# Reshaping a nanobody surface against a Rap1a immunity protein domain

The target is a Rap1a immunity protein domain-containing protein from *Sphingopyxis* sp.

Target sequence: MLAAALLVLPSSAHAEATGREFLQNIDKGGESAEVYKLALFAYSTGIGWAHSAMTNDGAAPAYCVPDTLSITADQVLSMVREAVKAQPELKELPAGLVVWAAYLYTFPCRP

Starting nanobody, with residues numbered straight along the chain: EVQLVESGGGLVQAGGSLRLSCVASGIEGGIIFMAWYRQPPGNERDWVATIAFGVQFYADSVKGRFTVSRDNAKNTLYLQMNSLEPEDTATYYCWDFGARIWGQGTLVTVSS

In silico complex, binder last:
């Protein structure tokens, strides 16, 4: 059953959902948590392809994921949690930027 | 080596304006993802503003009064602070998300 609220259509305000909103919904658990975890992973996948495209065109990498590492949805969530723990103010940014910041925090190119 | 140096702080009367600068050295690719934070005396650090890929984000307490901007030709991040209030008194720091470093800070004191 689709609610009339879905027909009210998520406004452009949903494109600005923050890391705080994502983490709060994940912490609640249930079906909502799985949707938000998948969305974080989707951000991660898109960021990864764009980053690879830029570095293949000669841009210096912004972060350096080891070649042998495959990143899962749970690992993206863990990276976000650790980045926000280190810098709680990150959660006030749009979720996509929080994922980007989590990559910068987790995978610096200069160990 | 990446270094961030803030400047432009000082004593200013309430209602006045200041522009802070953060000069970034050693950053390839320019100012991409950086932020301003402030630490009021005796308090924890508070977020002020972020610039990410040319888009600006602001804490509610400074919206409409502060503007974050960048000049990549000078590798400099700016914070224009207008309509200053005594509660804006703090040491202001810039932060670079890529290099994960803080500057040393610049003190802003707003008097009544």
């Amino acid at each position: 059953m689709l609610a009339a609220a879905l027909l009210v259509l998520p406004s452009s305000a949903h494109a600005e959902a923050t890391g705080r909103e994502f983490l709060q919904n994940i912490d609640k658990g249930g079906e909502s948590a799985e949707v938000y975890k998948l969305a974080l992973f989707a951000y991660s996948t898109g960021i990864g392809w764009a980053h690879s495209a830029m570095t293949n065109d000669g841009a210096a990498p912004a972060y350096c994921v080891p070649d042998t590492l495959s990143i899962t949805a749970d690992q993206v969530l863990s990276m976000v949690r650790e980045a926000v723990k280190a810098q709680p103010e990150l959660k006030e940014l749009p979720a996509g930027l929080v994922v980007w910041a989590a990559y910068l925090y987790t995978f610096p190119c200069r160990p | 080596e990446v270094q961030l140096v803030e400047s432009g702080g000082g004593l200013v009367q309430a209602g006045g304006s200041l522009r802070l600068s953060c000069v970034a050295s050693g950053i390839e690719g320019g100012i991409i993802f950086m932020a301003w934070y402030r630490q009021p005396p005796g308090n924890e650090r508070d977020w002020v503003a972020t610039i990410a890929f040319g888009v600006q984000f602001y804490a509610d307490s400074v919206k409409g009064r502060f503007t974050v901007s960048r000049d990549n030709a000078k590798n400099t991040l700016y914070l224009q602070m207008n309509s200053l209030e005594p509660e804006d008194t703090a040491t202001y720091y810039c932060w670079d998300f890529g290099a994960r470093i803080w500057g040393q800070g610049t003190l802003v004191t707003v008097s009544s």

Every structure here is a computed model, and whether a swap strengthened, weakened or preserved binding was likewise judged by computation, not measured.

## Step 1: F57W and W95Q

The effect of F57W with W95Q on binding was predicted to be detrimental, so the starting design remained the current lead. F57, in CDR2, had packed against the target's L93, P94 and L97, a greasy patch where a loop runs into a helix. W95, in CDR3, had lain against the target's Q87. Neither new side chain settled into a dependable position in the model, so its contacts cannot be read. Tryptophan is bulkier than phenylalanine and may have been crowded at position 57, but the pair does not show which swap did the harm.

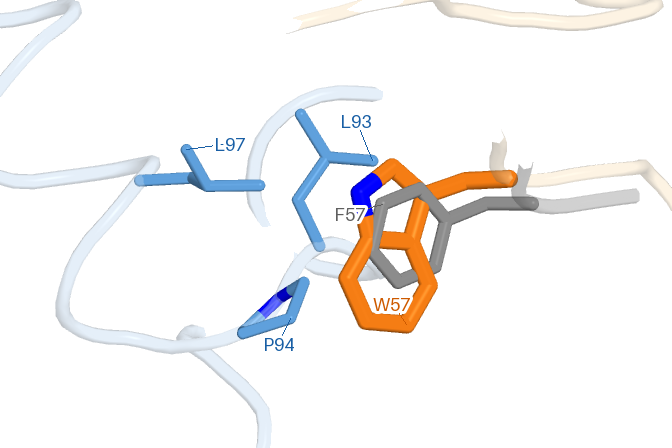
Close-up of F57W beside target residues L93, P94 and L97, with the old side chain in gray, the new one in orange and the target in blue. Throughout, dashed lines are the polar contacts of just the one model drawn; the text follows the consensus of the predictions, so the two can differ.

## Step 2: F53V and F57N

Now, when it comes to F53V with F57N, binding to the target was predicted to get much worse, and the current lead did not change. Both positions are in CDR2. F53 had rested on L97 and W100 of the target, while F57 had covered L93, P94 and L97. The model gave no reliable placement for either replacement. A likely factor is polarity: asparagine offers little to a surface made of leucine and proline. Valine is also smaller than phenylalanine, and the two effects were not separated.

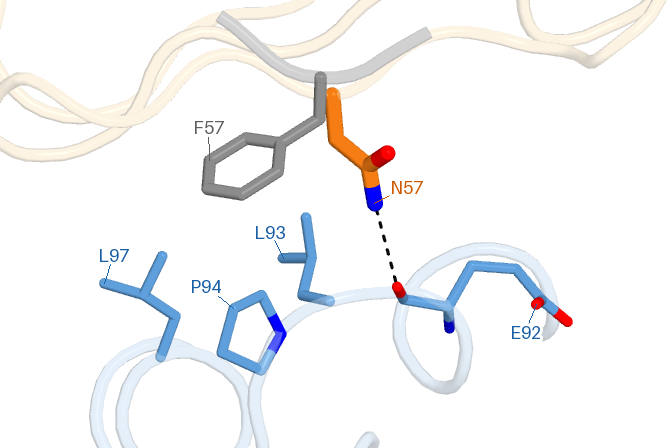
Close-up of F57N, with target residues E92, L93, P94 and L97.

## Step 3: F33L and G98D

Entry note: the F33L, G98D variant of this binder was predicted to bind the target far less tightly than the current lead, which stayed in place. F33, in CDR1, had been nestled among the target's L93, W100, A101 and L104. G98, in CDR3, had only grazed L104. Once again the new side chains could not be placed with confidence. Aspartate brings a negative charge close to a leucine, which probably suits that spot poorly, though the loss of the phenylalanine ring could also have contributed.

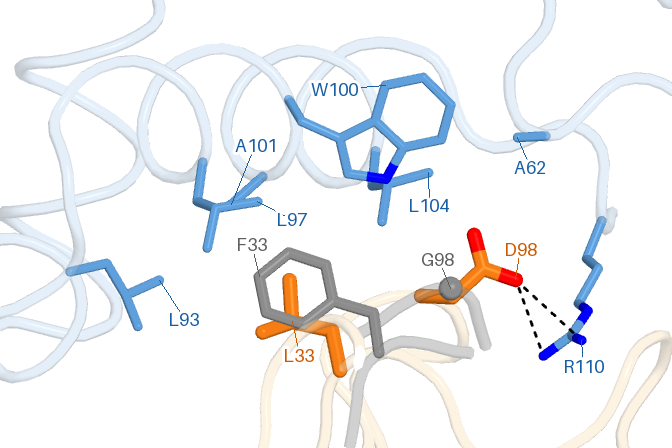
Close-up of F33L and G98D, with target residues A62, L93, L97, W100, A101, L104 and R110.

## Step 4: I32Y and T50A

In simulations of the complex with the target, the I32Y, T50A variant was predicted to bind more favorably than the current lead, and both swaps were carried forward. Position 32, in CDR1, had no lasting contact with the target before or after. At position 50, in CDR2, threonine had packed on the target's L93, whereas alanine only brushed L97.

The larger change was a shift of the whole binder. Framework residue Y37 exchanged its hydrogen bond to Q87 for one to the backbone of E89. Framework residue W47 left E89 and packed on L93 and P94, while F33 lost W100. Alanine's smaller size may have allowed this resettling, but the pair leaves the credit undivided.

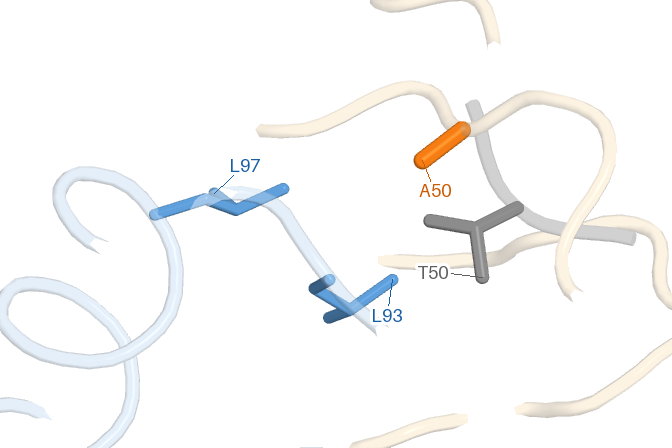
Close-up of T50A, with target residues L93 and L97.

## Step 5: F33L and G98Q

Think of F33L with G98Q as a predicted upgrade to binding; both swaps joined the current lead. In the shifted pose, F33 had touched the target's L93, L97, A101 and L104, and leucine kept only L93 and L97. Q98 made slight contact with L104, where glycine had made none that lasted.

The neighboring Y32 now packed on A62 and L104, and its backbone formed a hydrogen bond with W100. In exchange, W47 lost E92 and R100 lost Y105. F33L had also appeared in step 3, beside aspartate. Glutamine is polar but uncharged, so charge at position 98 may explain the contrast, although the rest of the binder had changed in between.

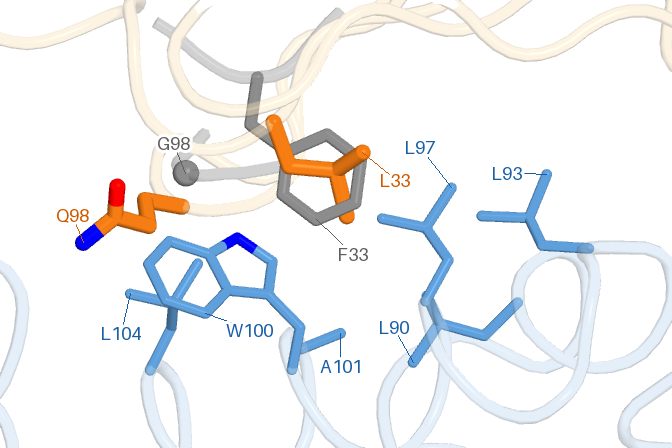
Close-up of F33L and G98Q, with target residues L90, L93, L97, W100, A101 and L104.

## Step 6: F53L and A99N

The effect of F53L with A99N on binding was predicted to be favorable, and both swaps entered the current lead. In CDR2, F53 had been leaning on the target's M54; the leucine that replaced it packed on W100 instead. In CDR3, residue 99 had no stable target contact either as alanine or as asparagine. Its neighbor R100 regained its packing on Y105. Leucine is compact and greasy, a plausible match for the broad face of a tryptophan. Still, A99N was never tested apart from it, so its share is unknown.

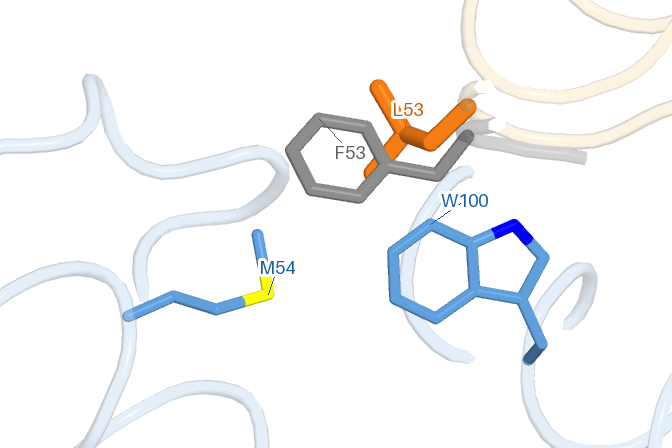
Close-up of F53L, with target residues M54 and W100.

## Step 7: A50I and F97E

Now, when it comes to A50I with F97E, binding to the target was predicted to get much worse, and the current lead stood. A50 had made only light contact with the target's L97. F97, in CDR3, was far more engaged: it packed on Q87, L90, A101 and L104, and its backbone hydrogen-bonded to Q87. The model could not fix a position for either new side chain. Glutamate puts a negative charge where a greasy ring had met two leucines and an alanine, a probable source of trouble. The extra bulk of isoleucine at position 50 remains a second suspect.

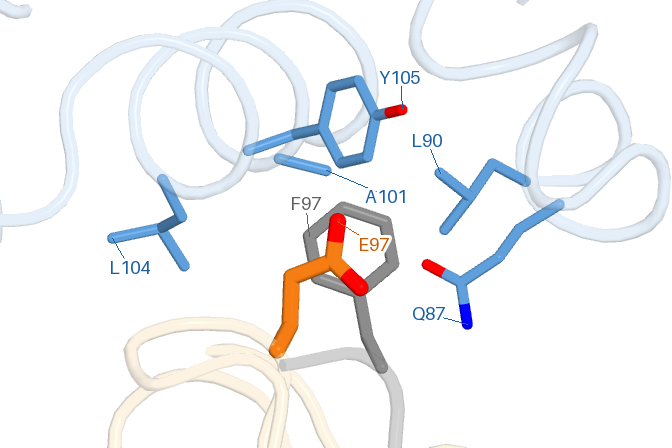
Close-up of F97E, with target residues Q87, L90, A101, L104 and Y105.

## Step 8: D96L and F97L

Entry note: the D96L, F97L variant of this binder was predicted to bind the target far less tightly than the current lead, which was kept. Both positions are in CDR3. D96 had skimmed the target's Q87, and leucine there made no lasting contact. At position 97, leucine still packed on L90, A101 and L104, but the packing on Q87 and the backbone hydrogen bond to it were gone. L33 also let go of L93. Leucine is as greasy as the position seems to like, so polarity at 97 is not the answer, and the contacts alone do not account for so large a drop.

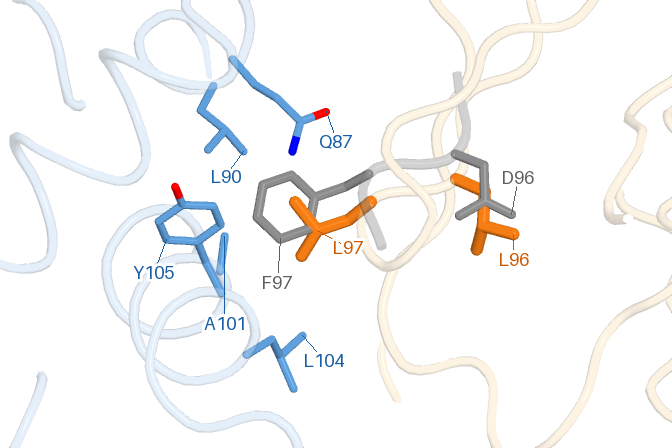
Close-up of F97L and D96L, with target residues Q87, L90, A101, L104 and Y105.

## Step 9: Y32R and L53F

In simulations of the complex with the target, the Y32R, L53F variant was predicted to bind less favorably than the current lead, which was retained. Y32 had packed on the target's A62, W100 and L104, with a backbone hydrogen bond to W100. Arginine kept no more than a light touch on W100. F53 packed on W100 just as L53 had. Elsewhere, A52 gained W100 and Q98 gained L104, while R100 lost Y105. A positive charge is probably a poor substitute for an aromatic ring beside alanine and leucine, though L53F may have played a part.

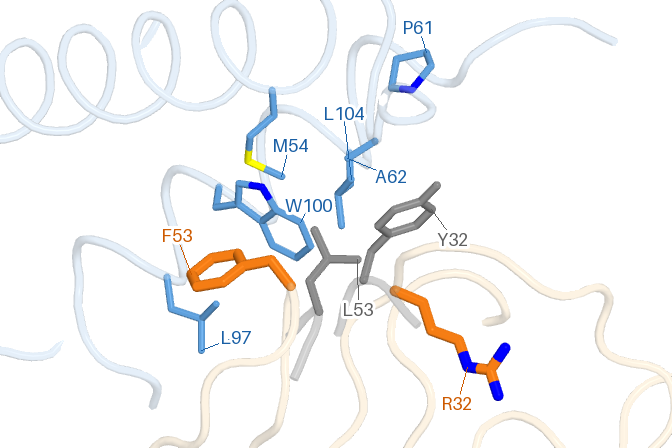
Close-up of Y32R and L53F, with target residues M54, P61, A62, L97, W100 and L104.

## Step 10: M34L and V55G

Think of M34L with V55G as a neutral edit for binding, by prediction; the current lead was left as it was. M34 is in CDR1 and V55 in CDR2, and neither had a lasting target contact before or after the swap. There were small rearrangements nearby: Q98 packed on the target's L104, while L33 lost L97 and R100 lost Y105. Because neither swapped side chain meets the target, a small effect is unsurprising.

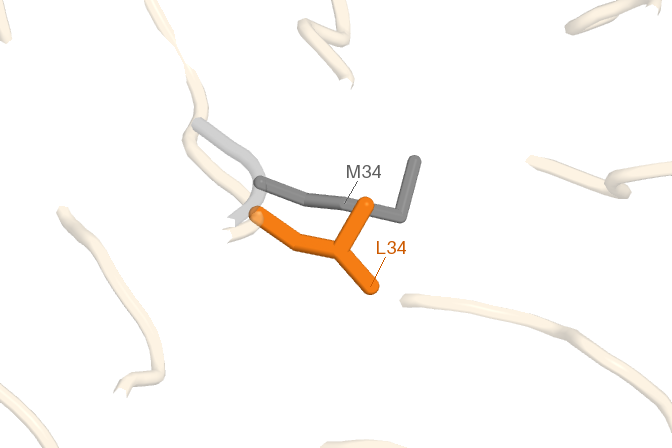
Close-up of M34L, where no target residue lies close enough to be drawn.

## Step 11: F97V and R100K

The effect of F97V with R100K on binding was predicted to be neutral, and the current lead was not replaced. V97 held on to the backbone hydrogen bond to the target's Q87 but gave up the packing on Q87, L90, A101 and L104. K100, also in CDR3, still packed on Q87 and Y105, as arginine had, and it preserved the positive charge. L33 moved off L93 and onto W100 and A101, and Y37 picked up L93. Those new greasy contacts may have offset what phenylalanine had supplied.

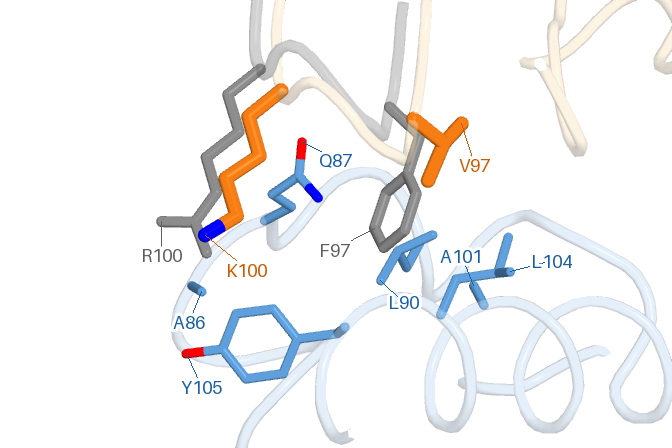
Close-up of F97V and R100K, with target residues A86, Q87, L90, A101, L104 and Y105.

## Step 12: L53A and F97L

Now, when it comes to L53A with F97L, binding to the target was predicted to get much worse, so the current lead held. A53 still packed on the target's W100. L97 retained the backbone hydrogen bond to Q87 and the packing on L90, but lost Q87 as a packing partner, along with A101 and L104. Y32 dropped its backbone hydrogen bond to W100, and L33 dropped L93. Alanine has less greasy surface to offer W100 than leucine does, which may have contributed. The contacts do not reveal why leucine at 97 fared so badly here when valine had been tolerated in step 11.

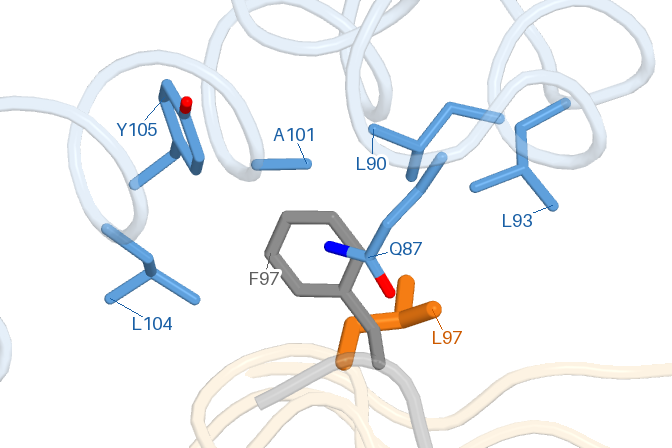
Close-up of F97L, with target residues Q87, L90, L93, A101, L104 and Y105.

## Step 13: W95S and R100Q

Entry note: the W95S, R100Q variant of this binder was predicted to bind the target about as tightly as the current lead, which did not change. W95 had hydrogen-bonded to the target's Q87 and packed on Q87 and L90; serine made no lasting contact. Q100 kept Q87 but not Y105. L33 traded L93 for A101, while F97 gained E89 and lost A101 and L104. On contacts alone a decline might have been expected, and they do not explain why none was predicted.

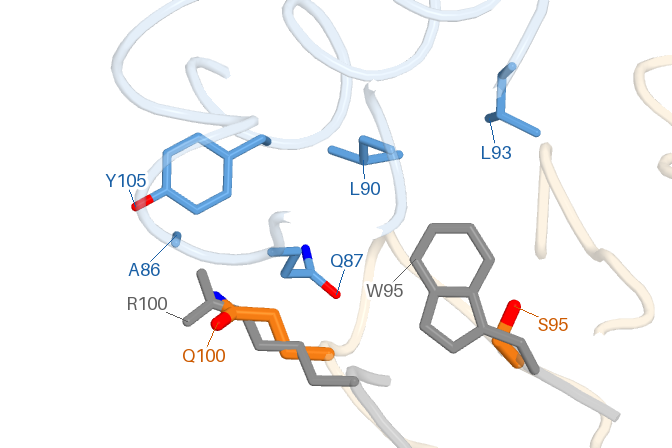
Close-up of R100Q and W95S, with target residues A86, Q87, L90, L93 and Y105.

## Step 14: F57Y and D96H

In simulations of the complex with the target, the F57Y, D96H variant was predicted to bind less favorably than the current lead, which stayed. Y57 packed on the target's L97, just as F57 had in this lead. H96 grazed Q87, just as D96 had. The one contact to disappear was R100 on Y105, and that had also gone in step 10 without a predicted penalty. The contacts therefore give no clear reason for the decline.

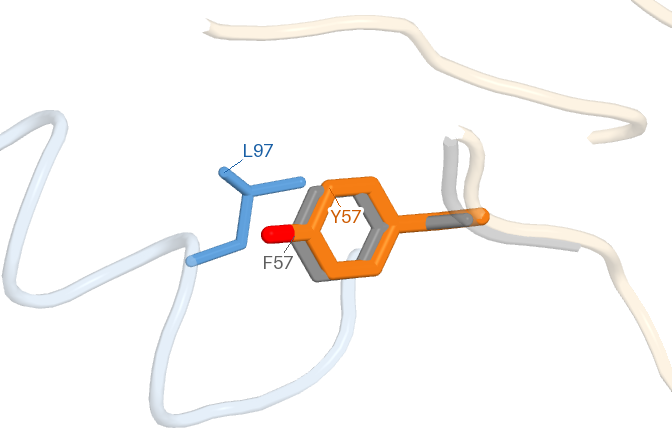
Close-up of F57Y, with target residue L97.

## Step 15: Y32G and F57Y

Think of Y32G with F57Y as a neutral edit for binding, again by prediction; the current lead carried on unchanged. With no side chain, G32 lost the packing on the target's A62, W100 and L104. Its backbone hydrogen bond to W100 survived, and Q98 gained packing on L104, which together may have softened the loss. Y57 stayed on L97. F57Y had been part of the weaker pair in step 14, so its appearance here without a decline casts some suspicion on D96H, though not proof.

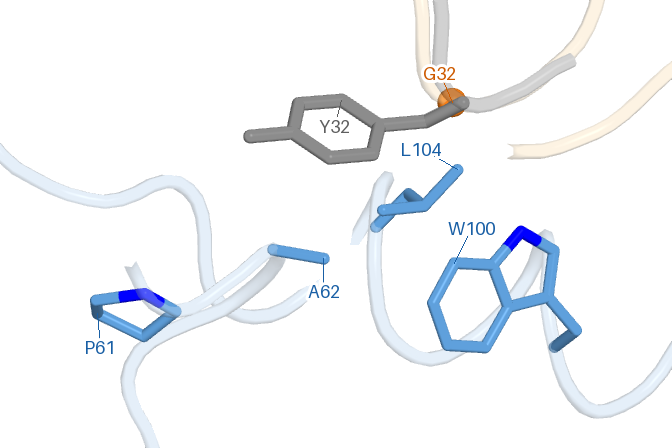
Close-up of Y32G, with target residues P61, A62, W100 and L104.

## Step 16: L33Q and F97L

The effect of L33Q with F97L on binding was predicted to be severely detrimental, and the current lead was kept. Q33 left the target's L93 and L97, hydrogen-bonded to W100 and packed on W100 and L104. L97 lost every contact phenylalanine had made, and its backbone bonded to Y105 instead. Y32 came away from A62 and W100, losing its backbone hydrogen bond as well. A polar side chain in place of a greasy one probably fits poorly between leucines, and the new hydrogen bond evidently did not make up the difference in the prediction.

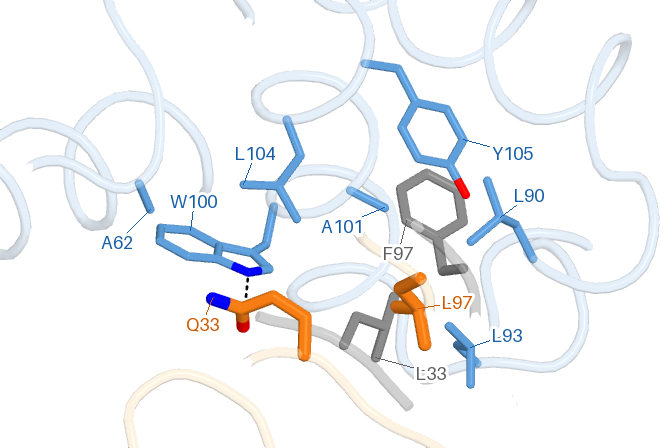
Close-up of F97L and L33Q, with target residues A62, L90, L93, W100, A101, L104 and Y105.

## Step 17: A52I and L53Y

Now, when it comes to A52I with L53Y, binding to the target was predicted to get much worse, leaving the current lead in place. These are neighbors in CDR2. A52 had lightly touched the target's L97 and W100, and L53 had packed on W100. The model found no trustworthy position for either replacement. Both new side chains are larger than the ones they replaced, so crowding against the helix that carries L97 and W100 is a reasonable guess.

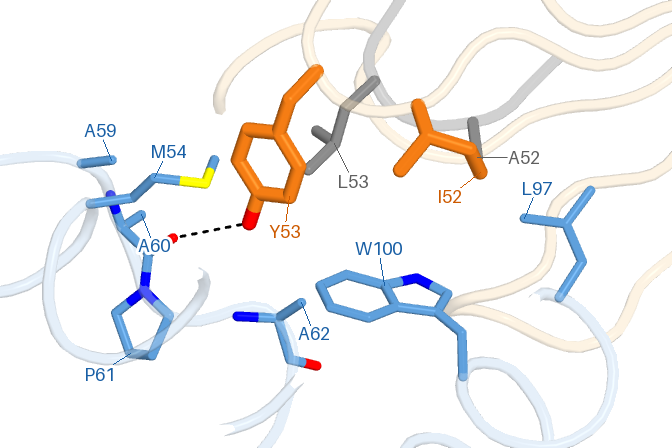
Close-up of L53Y and A52I, with target residues M54, A59, A60, P61, A62, L97 and W100.

## Step 18: Y32W and D96L

Entry note: the Y32W, D96L variant of this binder was predicted to bind the target about as tightly as the current lead, which was not displaced. W32 kept everything Y32 had, namely the packing on A62, W100 and L104 and the backbone hydrogen bond to W100, and added P61. L96 lost the faint contact with Q87. L33 lost L93, and R100 lost Y105. Tryptophan is aromatic like tyrosine, which probably explains why the contacts at position 32 carried over.

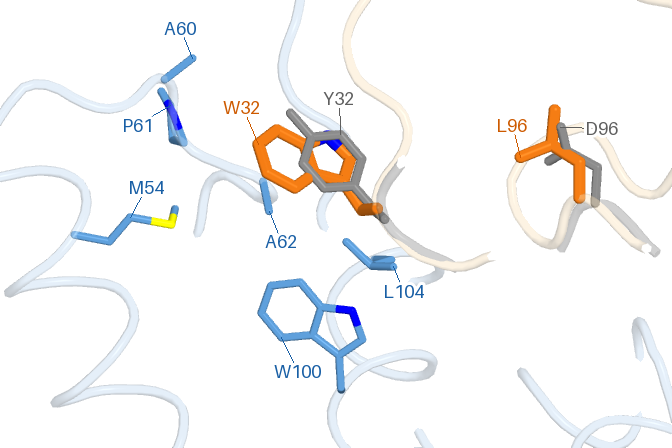
Close-up of Y32W and D96L, with target residues M54, A60, P61, A62, W100 and L104.

## Step 19: Y32L and F97S

In simulations of the complex with the target, the Y32L, F97S variant was predicted to bind far less favorably than the current lead, which again stood. L32 kept A62, L104 and the backbone hydrogen bond to W100, but no longer packed on W100. S97 preserved only the backbone hydrogen bond to Q87, and L33 lost L93. Serine is small and polar, so it probably leaves the greasy surface around L90, A101 and L104 poorly covered. The missing ring at position 32 may have added to the damage.

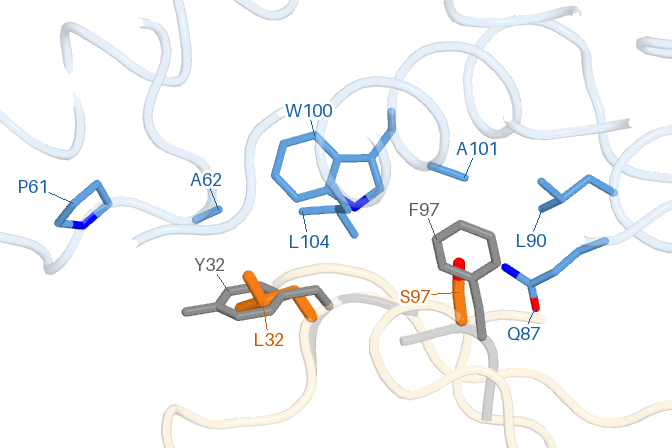
Close-up of Y32L and F97S, with target residues P61, A62, Q87, L90, W100, A101 and L104.

## The final design

The best design was the lead from step 6, which carries I32Y, F33L, T50A, F53L, G98Q and A99N. It was predicted to bind far better than the starting nanobody.

Final sequence: EVQLVESGGGLVQAGGSLRLSCVASGIEGGIYLMAWYRQPPGNERDWVAAIALGVQFYADSVKGRFTVSRDNAKNTLYLQMNSLEPEDTATYYCWDFQNRIWGQGTLVTVSS

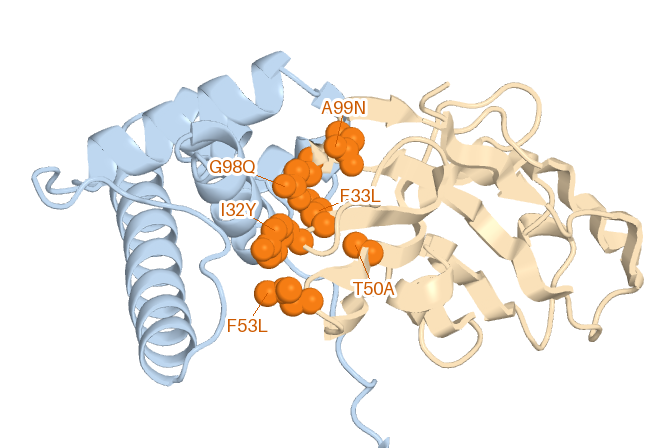
The whole final complex, with the target in pale blue, the binder in pale orange and the side chains that differ from the start as orange spheres.

## What this target wants from a binder

The predictions favor a greasy, closely fitted surface over the target's L90, L93, L97, W100, A101 and L104, with polar contacts at its edges.

Position 97 gives the most repeated signal. Phenylalanine is the favored choice. Leucine appeared in three pairs, each predicted far worse, as were the pairs containing glutamate and serine. Valine was tolerated beside R100K, so the rule has an exception the contacts do not explain.

At position 53, leucine against W100 is favored. Valine, alanine and tyrosine all belonged to much weaker pairs. Position 33 suits leucine, while glutamine there came with a large predicted loss. Position 32 suits an aromatic side chain: tyrosine and tryptophan looked equivalent, glycine was tolerated, and arginine and leucine sat in weaker pairs. Position 57 favors phenylalanine on L97. Tyrosine gave mixed results, and asparagine and tryptophan came with losses.

Small residues are the safer choice at positions 50 and 52, where isoleucine featured in much weaker pairs. At position 98, glutamine is favored over aspartate. Positions 95 and 100 look more forgiving: serine at 95 and lysine or glutamine at 100 came without a predicted penalty, though glutamine at 95 was in a weaker pair.

In the framework, the final model has Y37 bonding to the backbone of E89, W47 packing on L93 and P94, and K63 forming a salt bridge with E16. None of these was varied, so keeping them is a precaution rather than a tested lesson.

Above all, the predictions advise against putting charge into the greasy patch, or bulk where the fit is already close. Every step changed two residues at once, so each of these preferences would be firmer if its swap were tried alone.